Tuning a minibinder against a bacterial DUF6916 protein

The target is a bacterial protein containing a DUF6916 domain, and the sequence here may be just one domain of it. Its binding site spans a helix, several strands and the neighboring loops.

Target sequence: MTLDTLSPGAFSECIGQTFRLHLDPLGWVEAELIDVTPAGSRTVEAARAVGRREPFSIVLRAPGDRLAPQRTYTLENERLGRLDVFLVPIGPDALGMRYEAVFG

The starting design, an 85-residue minibinder: EEYEYVPYYTYREFVENENYGYDFVYLTLLKNGKVIPASQNEPEKQKEVESVEEFVEALEEMGISEESEGFEELVEKAEELLAEQ

This is the structural model for those sequences.
């Protein structure tokens, strides 16, 4: 899977599916894709002005109270394959810790 | 420890970047009072900063200057986060 095939539509089809996230030194952790959101109008306008695709974000949730630092992680998913994605923890909810990545 | 990553607050801002056209920059406030500005375009360049002067230097290394749209919003937020310490 390449950056050219990473689209909000492709991620939207994976909502509810598990991504495996490799966390050093913790090993593999399972996270659920819970949200795919287009970027706000200001960012869409800027992307169009330079001829780039529309940016969007995704949110993954890892169960438990573990906190992984913001960095680029390897993610794996049966449908999308292997991806290297910069993830930032954005705070827990009732079900686990949420992480955000932005594409664009 | 050397890098005590215990975030209390994360902020994301959209900015103009002279090298990439635009960027998303995260500001993460750590428990020890430091802030980490991180560029989505070059996340490996993230580093802890302790002052507004260091913050501005970090932005410039990322390609974000006083003339970049979004710069003032980032600096205002960084001032707010750093002043809480």
């Amino acid at each position: 899977m390449t950056l050219d095939t990473l689209s909000p539509g492709a991620f939207s089809e994976c909502i509810g599916q598990t991504f495996r996230l490799h966390l050093d030194p913790l090993g593999w952790v399972e996270a659920e894709l819970i949200d795919v959101t287009p970027a706000g109008s200001r960012t869409v306008e800027a992307a169009r002005a330079v001829g780039r695709r529309e940016p969007f974000s995704i949110v993954l949730r890892a169960p438990g109270d573990r906190l992984a630092p913001q960095r680029t992680y390897t993610l794996e998913n049966e449908r999308l394959g292997r991806l290297d994605v910069f993830l930032v923890p954005i705070g827990p909810d009732a079900l686990g810790m949420r992480y955000e990545a932005v594409f664009g | 420890e050397e890098y005590e990553y215990v975030p209390y607050y994360t902020y994301r801002e959209f900015v103009e970047n002279e090298n990439y056209g635009y960027d998303f920059v995260y500001l993460t406030l750590l428990k020890n009072g430091k802030v980490i500005p991180a560029s989505q375009n070059e996340p490996e360049k993230q580093k802890e900063v302790e002052s507004v002067e260091e913050f501005v230097e970090a932005l410039e290394e990322m390609g974000i200057s006083e003339e970049s749209e979004g710069f003032e919003e980032l600096v205002e937020k960084a001032e707010e986060l750093l002043a809480e310490q």

All structures and binding outcomes here are computed estimates, and none has been measured. Every mutation is in the binder, and each mutant is built from, and compared with, the running best.

What happens with Glu2 to Asp and Pro37 to Val?

Result: The pair is predicted to be advantageous and becomes the running best. Neither position, one in a loop and one in the third strand, holds a steady target contact before or after. Binder Tyr22 gains packing against target Ala46 and Pro55 and a backbone hydrogen bond to target Arg52, so the benefit may be indirect.

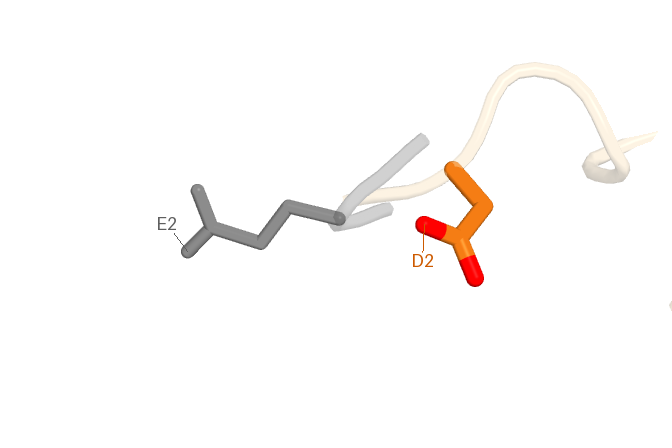
Glu2 to Asp, with the old binder overlaid on the new pose, old side chain gray and new orange; target residues, blue in these close-ups, are too distant to appear. In every panel, a dashed line is a polar contact in that particular model; the text counts only contacts that most of the models share.

How do Phe14 to Pro and Tyr22 to Phe fare?

Result: They are predicted to be damaging. In the first strand, position 14 loses target Ala46. In the second, position 22 picks up target Thr43 but loses Ala47, Val50, Pro55 and its backbone bond to Arg52. Proline suits strands poorly, though either mutation could be loosening the hold on the target helix.

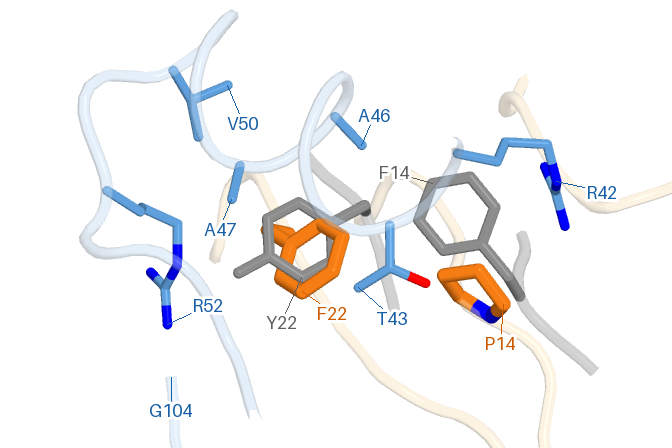
Tyr22 to Phe and Phe14 to Pro, with target Arg42, Thr43, Ala46, Ala47, Val50 and Arg52.

What about Tyr20 to Glu with Gln46 to Tyr?

Result: This mutant is predicted to be severely damaging. Glu20 keeps the second strand's backbone bond to target Arg52. Loop residue Gln46 hydrogen-bonds to the backbone and side chain of target Gln70 and rests against Phe86, whereas tyrosine makes no lasting contact, which makes it the likelier cause.

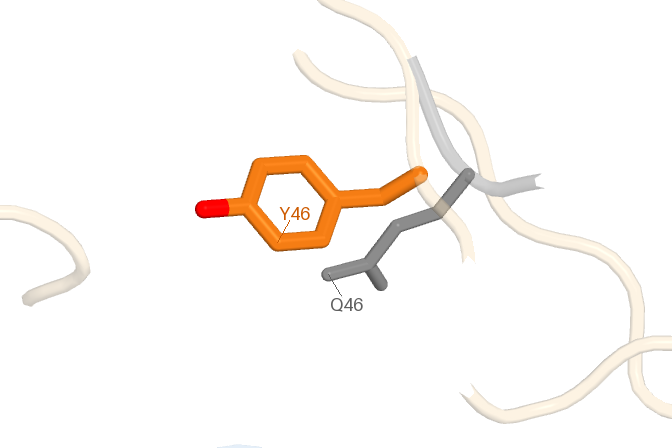
Gln46 to Tyr, with the old binder overlaid on the new pose and no target residue near enough to draw.

What does Val6 to Ile do?

Result: It is predicted to be tolerated, and the running best stands. This loop valine only grazes target Leu67, and isoleucine finds no steady partner, so there seems little to lose.

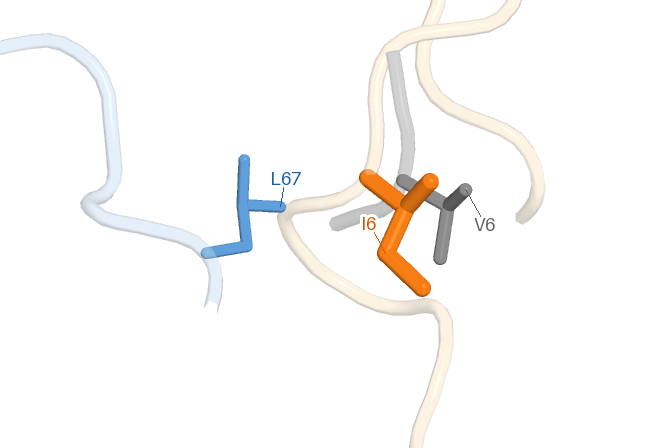
Val6 to Ile beside target Leu67.

How does the binder take Gln40 to Lys and Pro43 to Ile?

Result: The predicted effect is severely damaging. Lys40 still lies against target Val102 but loses the hydrogen bond to its backbone, while Ile43 keeps contact with target Phe86. These small changes hardly explain the drop, although removing proline may relax the loop that holds both residues.

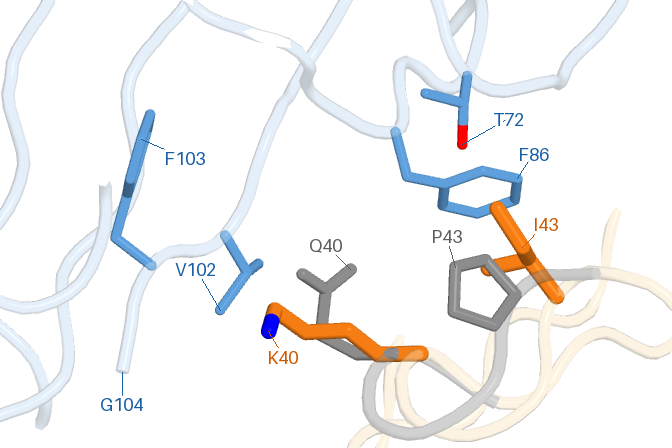
Gln40 to Lys and Pro43 to Ile, near target Thr72, Phe86 and Val102.

What follows from Arg12 to Ser and Tyr26 to Arg?

Result: Together they are predicted to be highly damaging. Arg12, in the first strand, forms a salt bridge with target Glu100 and leans on Val102, and serine does neither. Arg26, in the second strand, makes its own bridge to Glu100 and still touches target Val88. Relocating the charge apparently cannot replace the original pair.

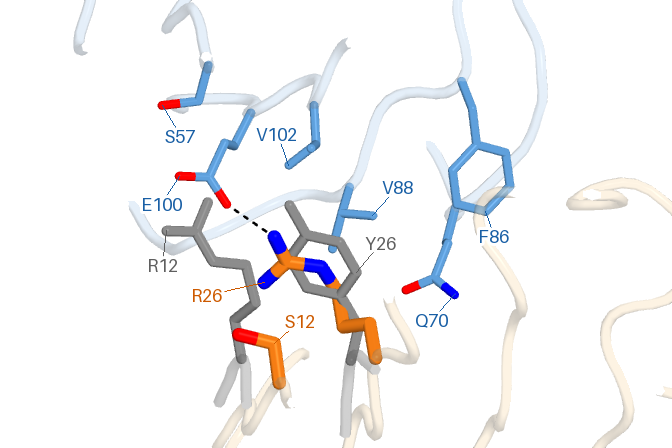
Tyr26 to Arg and Arg12 to Ser, with target Val88, Glu100 and Val102.

And Tyr20 to Gln with Thr28 to His?

Result: These are predicted to be severely damaging, and the model cannot place the binder reliably. Beforehand, Tyr20 bonds through its backbone to target Arg52, and Thr28 hydrogen-bonds to target Gln70. Histidine might crowd that spot on the second strand, but the uncertain structure cannot settle it.

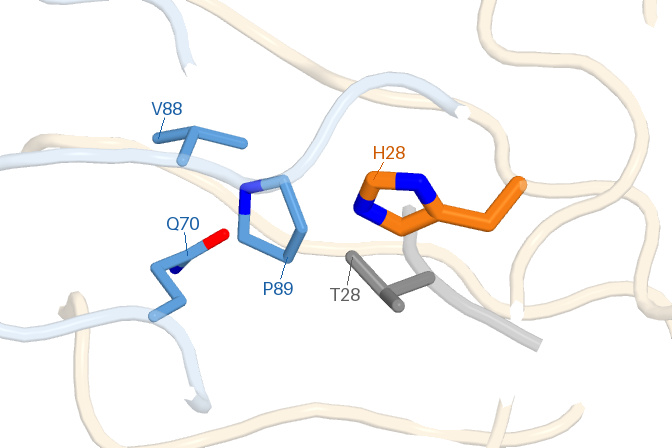
Thr28 to His, with target Gln70, Val88 and Pro89.

Where do Ala38 to Lys and Gln40 to Ala lead?

Result: This pair is predicted to be highly damaging, again without a trustworthy binding arrangement. The original Ala38, in the third strand, sits against target Phe86, and Gln40 contacts target Val102. A long, charged lysine may fit badly where a methyl group meets a ring, though that is conjecture.

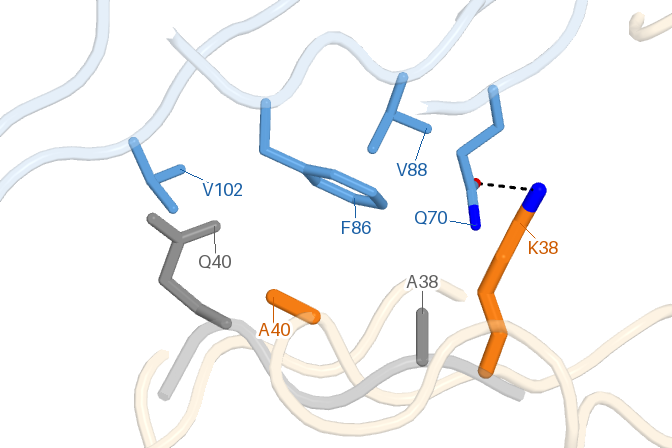
Gln40 to Ala and Ala38 to Lys, near target Phe86, Val88 and Val102.

What is the effect of Gln46 to Glu?

Result: It is predicted to be damaging. Glutamate keeps a hydrogen bond to target Gln70 but loses the one to its backbone, along with the Phe86 contact. The shapes are similar, so the likely explanation is that glutamine's amide can donate a hydrogen bond and a carboxylate cannot.

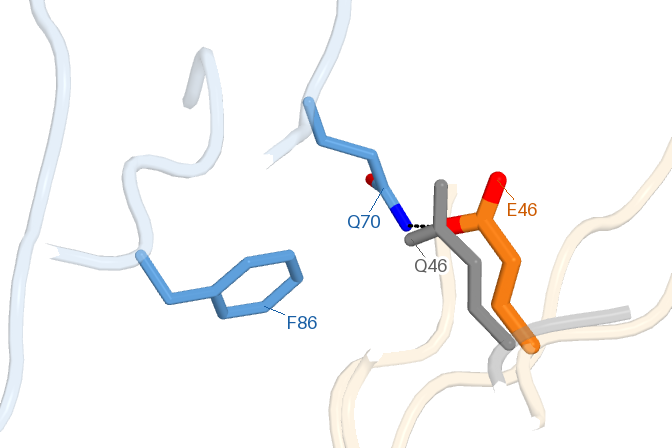
Gln46 to Glu, with target Gln70 and Phe86.

How do Tyr22 to Phe and Thr28 to Ile perform?

Result: The mutant is predicted to be damaging. Phe22 retains only its packing on target Arg52, giving up the helix. Ile28 trades a hydrogen bond to target Gln70 for packing against Gln70 and Val88. Both mutations remove a hydroxyl, and either loss could matter.

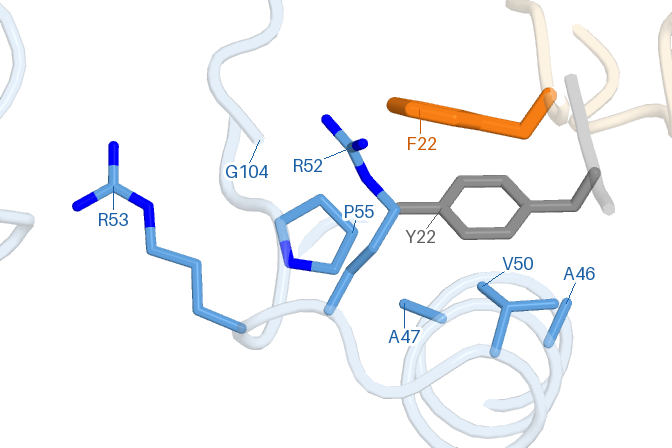
Tyr22 to Phe, with target Ala46, Ala47, Val50, Arg52 and Pro55.

What comes of Thr10 to Ile and Phe14 to Tyr?

Result: Both together are predicted to be tolerated, leaving the running best unchanged. In the first strand, Ile10 gives up a hydrogen bond to the backbone of target Pro89, keeps Ile90 and adds Val88. Tyr14 holds target Thr43 and Ala46 but loses Arg42, and binder Tyr22 sheds some contacts. Gains and losses may cancel.

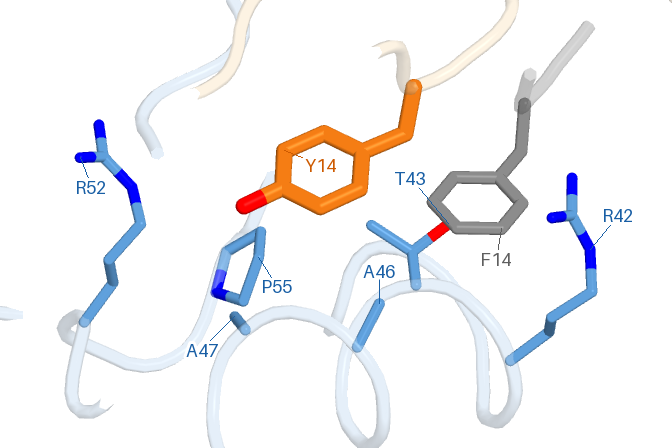
Phe14 to Tyr, with target Arg42, Thr43 and Ala46.

What about Gln40 to Ser?

Result: This mutation is predicted to be advantageous and joins the running best. Serine gives up both the packing and the backbone hydrogen bond at target Val102, so the contacts do not explain the gain. Those interactions look dispensable, shifting suspicion for the earlier setbacks toward Lys40 itself or the changes at binder positions 38 and 43.

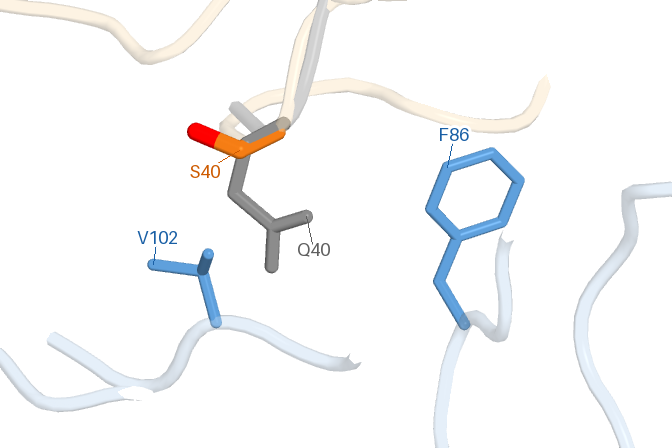
Gln40 to Ser, near target Phe86 and Val102.

How do Phe24 to Met and Tyr26 to Phe turn out?

Result: They are predicted to be severely damaging. Met24 keeps target Val102 but loses Thr43 and Pro55. Phe26 touches target Phe86 and Val88 but loses Val102 and, lacking a hydroxyl, the hydrogen bond to Glu100. The second strand seems to need its broad ring, its polar tip or both.

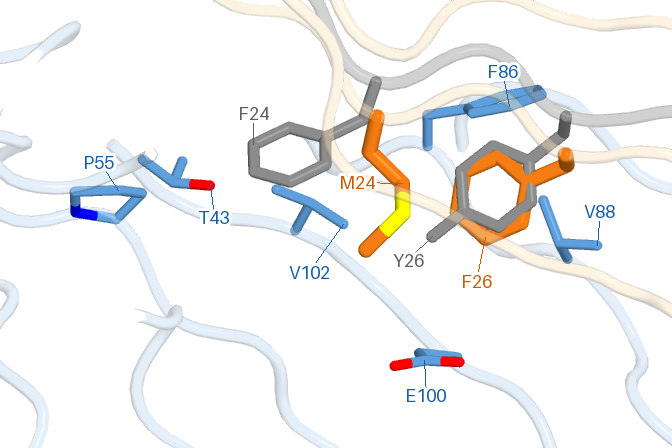
Tyr26 to Phe and Phe24 to Met, with target Thr43, Pro55, Phe86, Val88, Glu100 and Val102.

What if Tyr26 to Phe comes with Pro7 to Ala?

Result: This combination is predicted to be damaging. Loop residue 7 keeps target Pro89 but loses Leu67, and Phe26 again lets go of target Glu100. The recurring loss suggests that the tyrosine hydroxyl matters, though it is never tested alone.

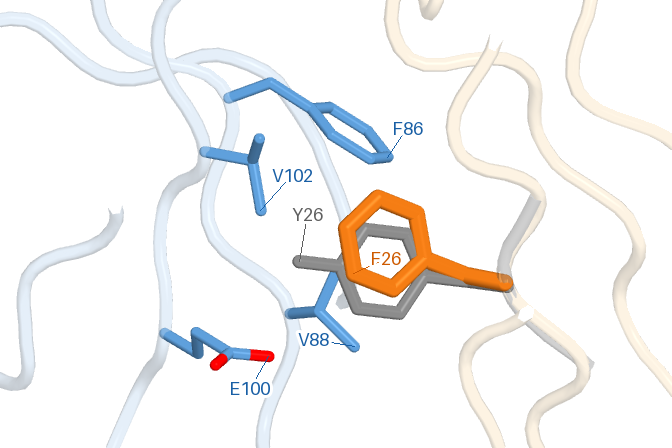
Tyr26 to Phe, with target Phe86, Val88, Glu100 and Val102.

What do Val6 to Met and Thr10 to Val bring?

Result: Predicted to be advantageous, this mutant becomes the running best. Long, flexible Met6 reaches target Leu67 and Met97, which neither valine nor isoleucine holds steadily. Val10 swaps the bond to target Pro89 for packing on Val88 and keeps Ile90, which binder Pro7 now also touches. Fuller cover of this hydrophobic patch probably helps, with the credit undivided.

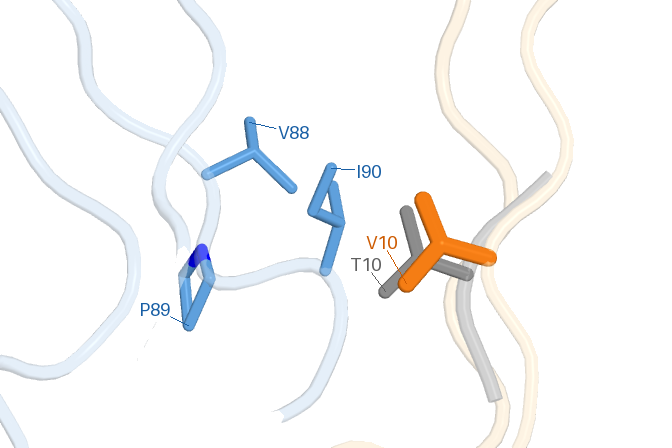
Thr10 to Val, with target Val88, Pro89 and Ile90.

How about Pro43 to Val and Gln46 to Phe?

Result: The outcome is predicted to be highly damaging. Val43 still meets target Phe86, but Phe46 loses that contact and both hydrogen bonds to target Gln70. Like tyrosine, it appears a poor substitute for the amide, and losing proline may add to the cost.

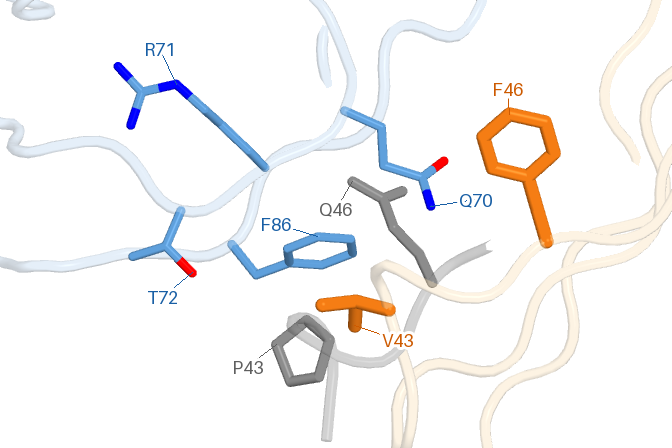
Pro43 to Val and Gln46 to Phe, near target Gln70, Thr72 and Phe86.

What happens with Val10 to Thr and Phe14 to Leu?

Result: The two are predicted to be damaging. Threonine regains its bond to target Pro89 but loses Val88, and the smaller Leu14 keeps target Thr43 but not Ala46. Binder Met6 and Pro7 also lose contacts, so thinner hydrophobic packing is a plausible cause.

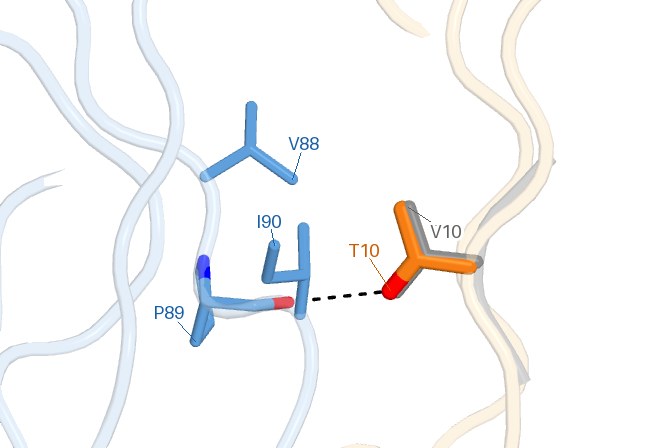
Val10 to Thr, with target Val88, Pro89 and Ile90.

What does Pro7 to His do?

Result: It is predicted to be damaging. Proline nestles against target Pro89 and Ile90, while histidine holds neither. Binder Tyr5 also loses target Pro69, and Met6 loses target Met97, suggesting that proline positions the surrounding loop.

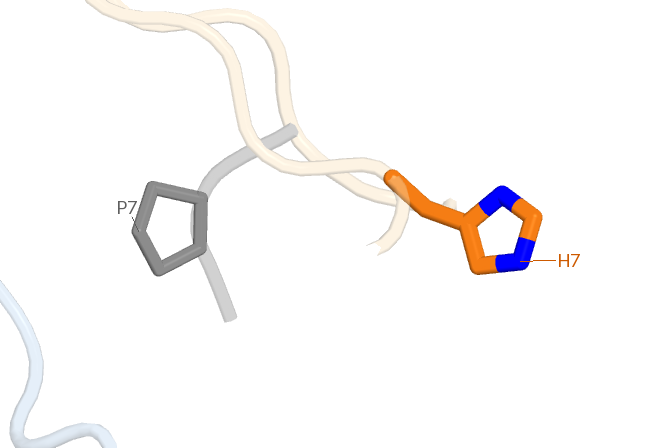
Pro7 to His, with the old binder overlaid on the new pose and no target residue within drawing range.

How do Arg12 to Leu and Tyr22 to Trp fare?

Result: This mutant is predicted to be severely damaging. Leu12 still touches target Val102 but cannot form the Glu100 salt bridge. Bulkier Trp22 loses target Ala47 and its backbone bond to Arg52, and binder Tyr20 and Asn41 lose their bonds to Arg52 too. Either disruption could be responsible.

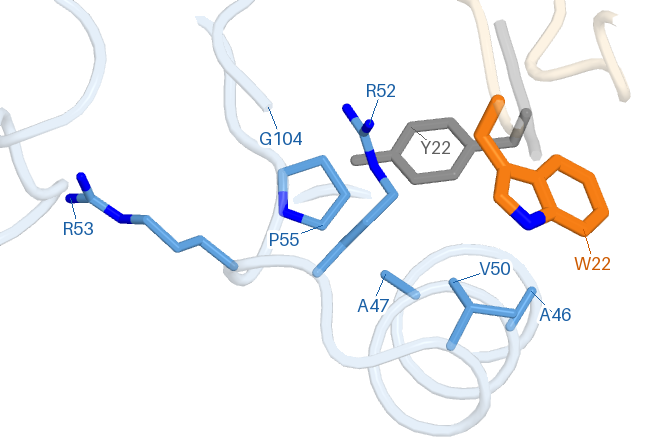
Tyr22 to Trp, with target Ala46, Ala47, Val50 and Arg52.

The best design overall carries Glu2 to Asp, Val6 to Met, Thr10 to Val, Pro37 to Val and Gln40 to Ser. It is predicted to be far better than the start, with a confidently modelled interface.

Final sequence: EDYEYMPYYVYREFVENENYGYDFVYLTLLKNGKVIVASSNEPEKQKEVESVEEFVEALEEMGISEESEGFEELVEKAEELLAEQ

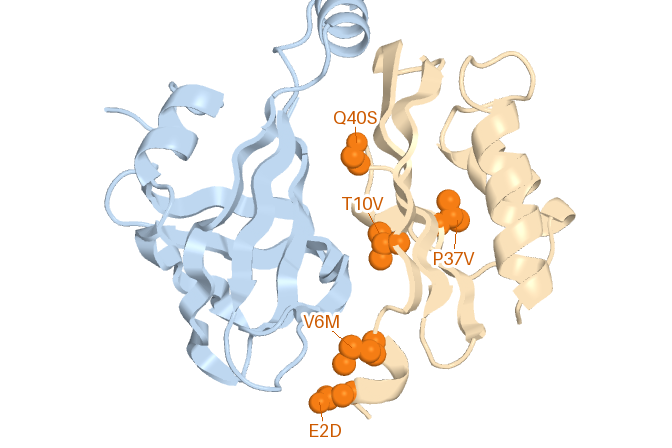
The final complex, target pale blue and binder pale orange, with side chains that differ from the start as orange spheres.

What does this target want? The predictions favor hydrophobic cover for its Leu67, Val88, Pro89, Ile90 and Met97, supplied by binder Met6, Pro7 and Val10. Along its helix they favor aromatic rings: Phe14 (or perhaps tyrosine), Tyr22 and Phe24. They also favor well-placed polar partners, with binder Arg12 and Tyr26 at target Glu100, binder Thr28 and Gln46 at target Gln70, and the backbone of binder positions 20 and 22 at target Arg52. Compact binder Ala38 and Pro43 suit target Phe86, and serine is preferred to glutamine at position 40.

The predictions argue most directly against replacing binder Gln46 or putting histidine at position 7. With less certainty, since these mutations come in pairs, they discourage removing the charge at 12, dropping the hydroxyl at 22, 26 or 28, losing the ring at 14 or 24, and enlarging the side chain at 22, 38 or 43.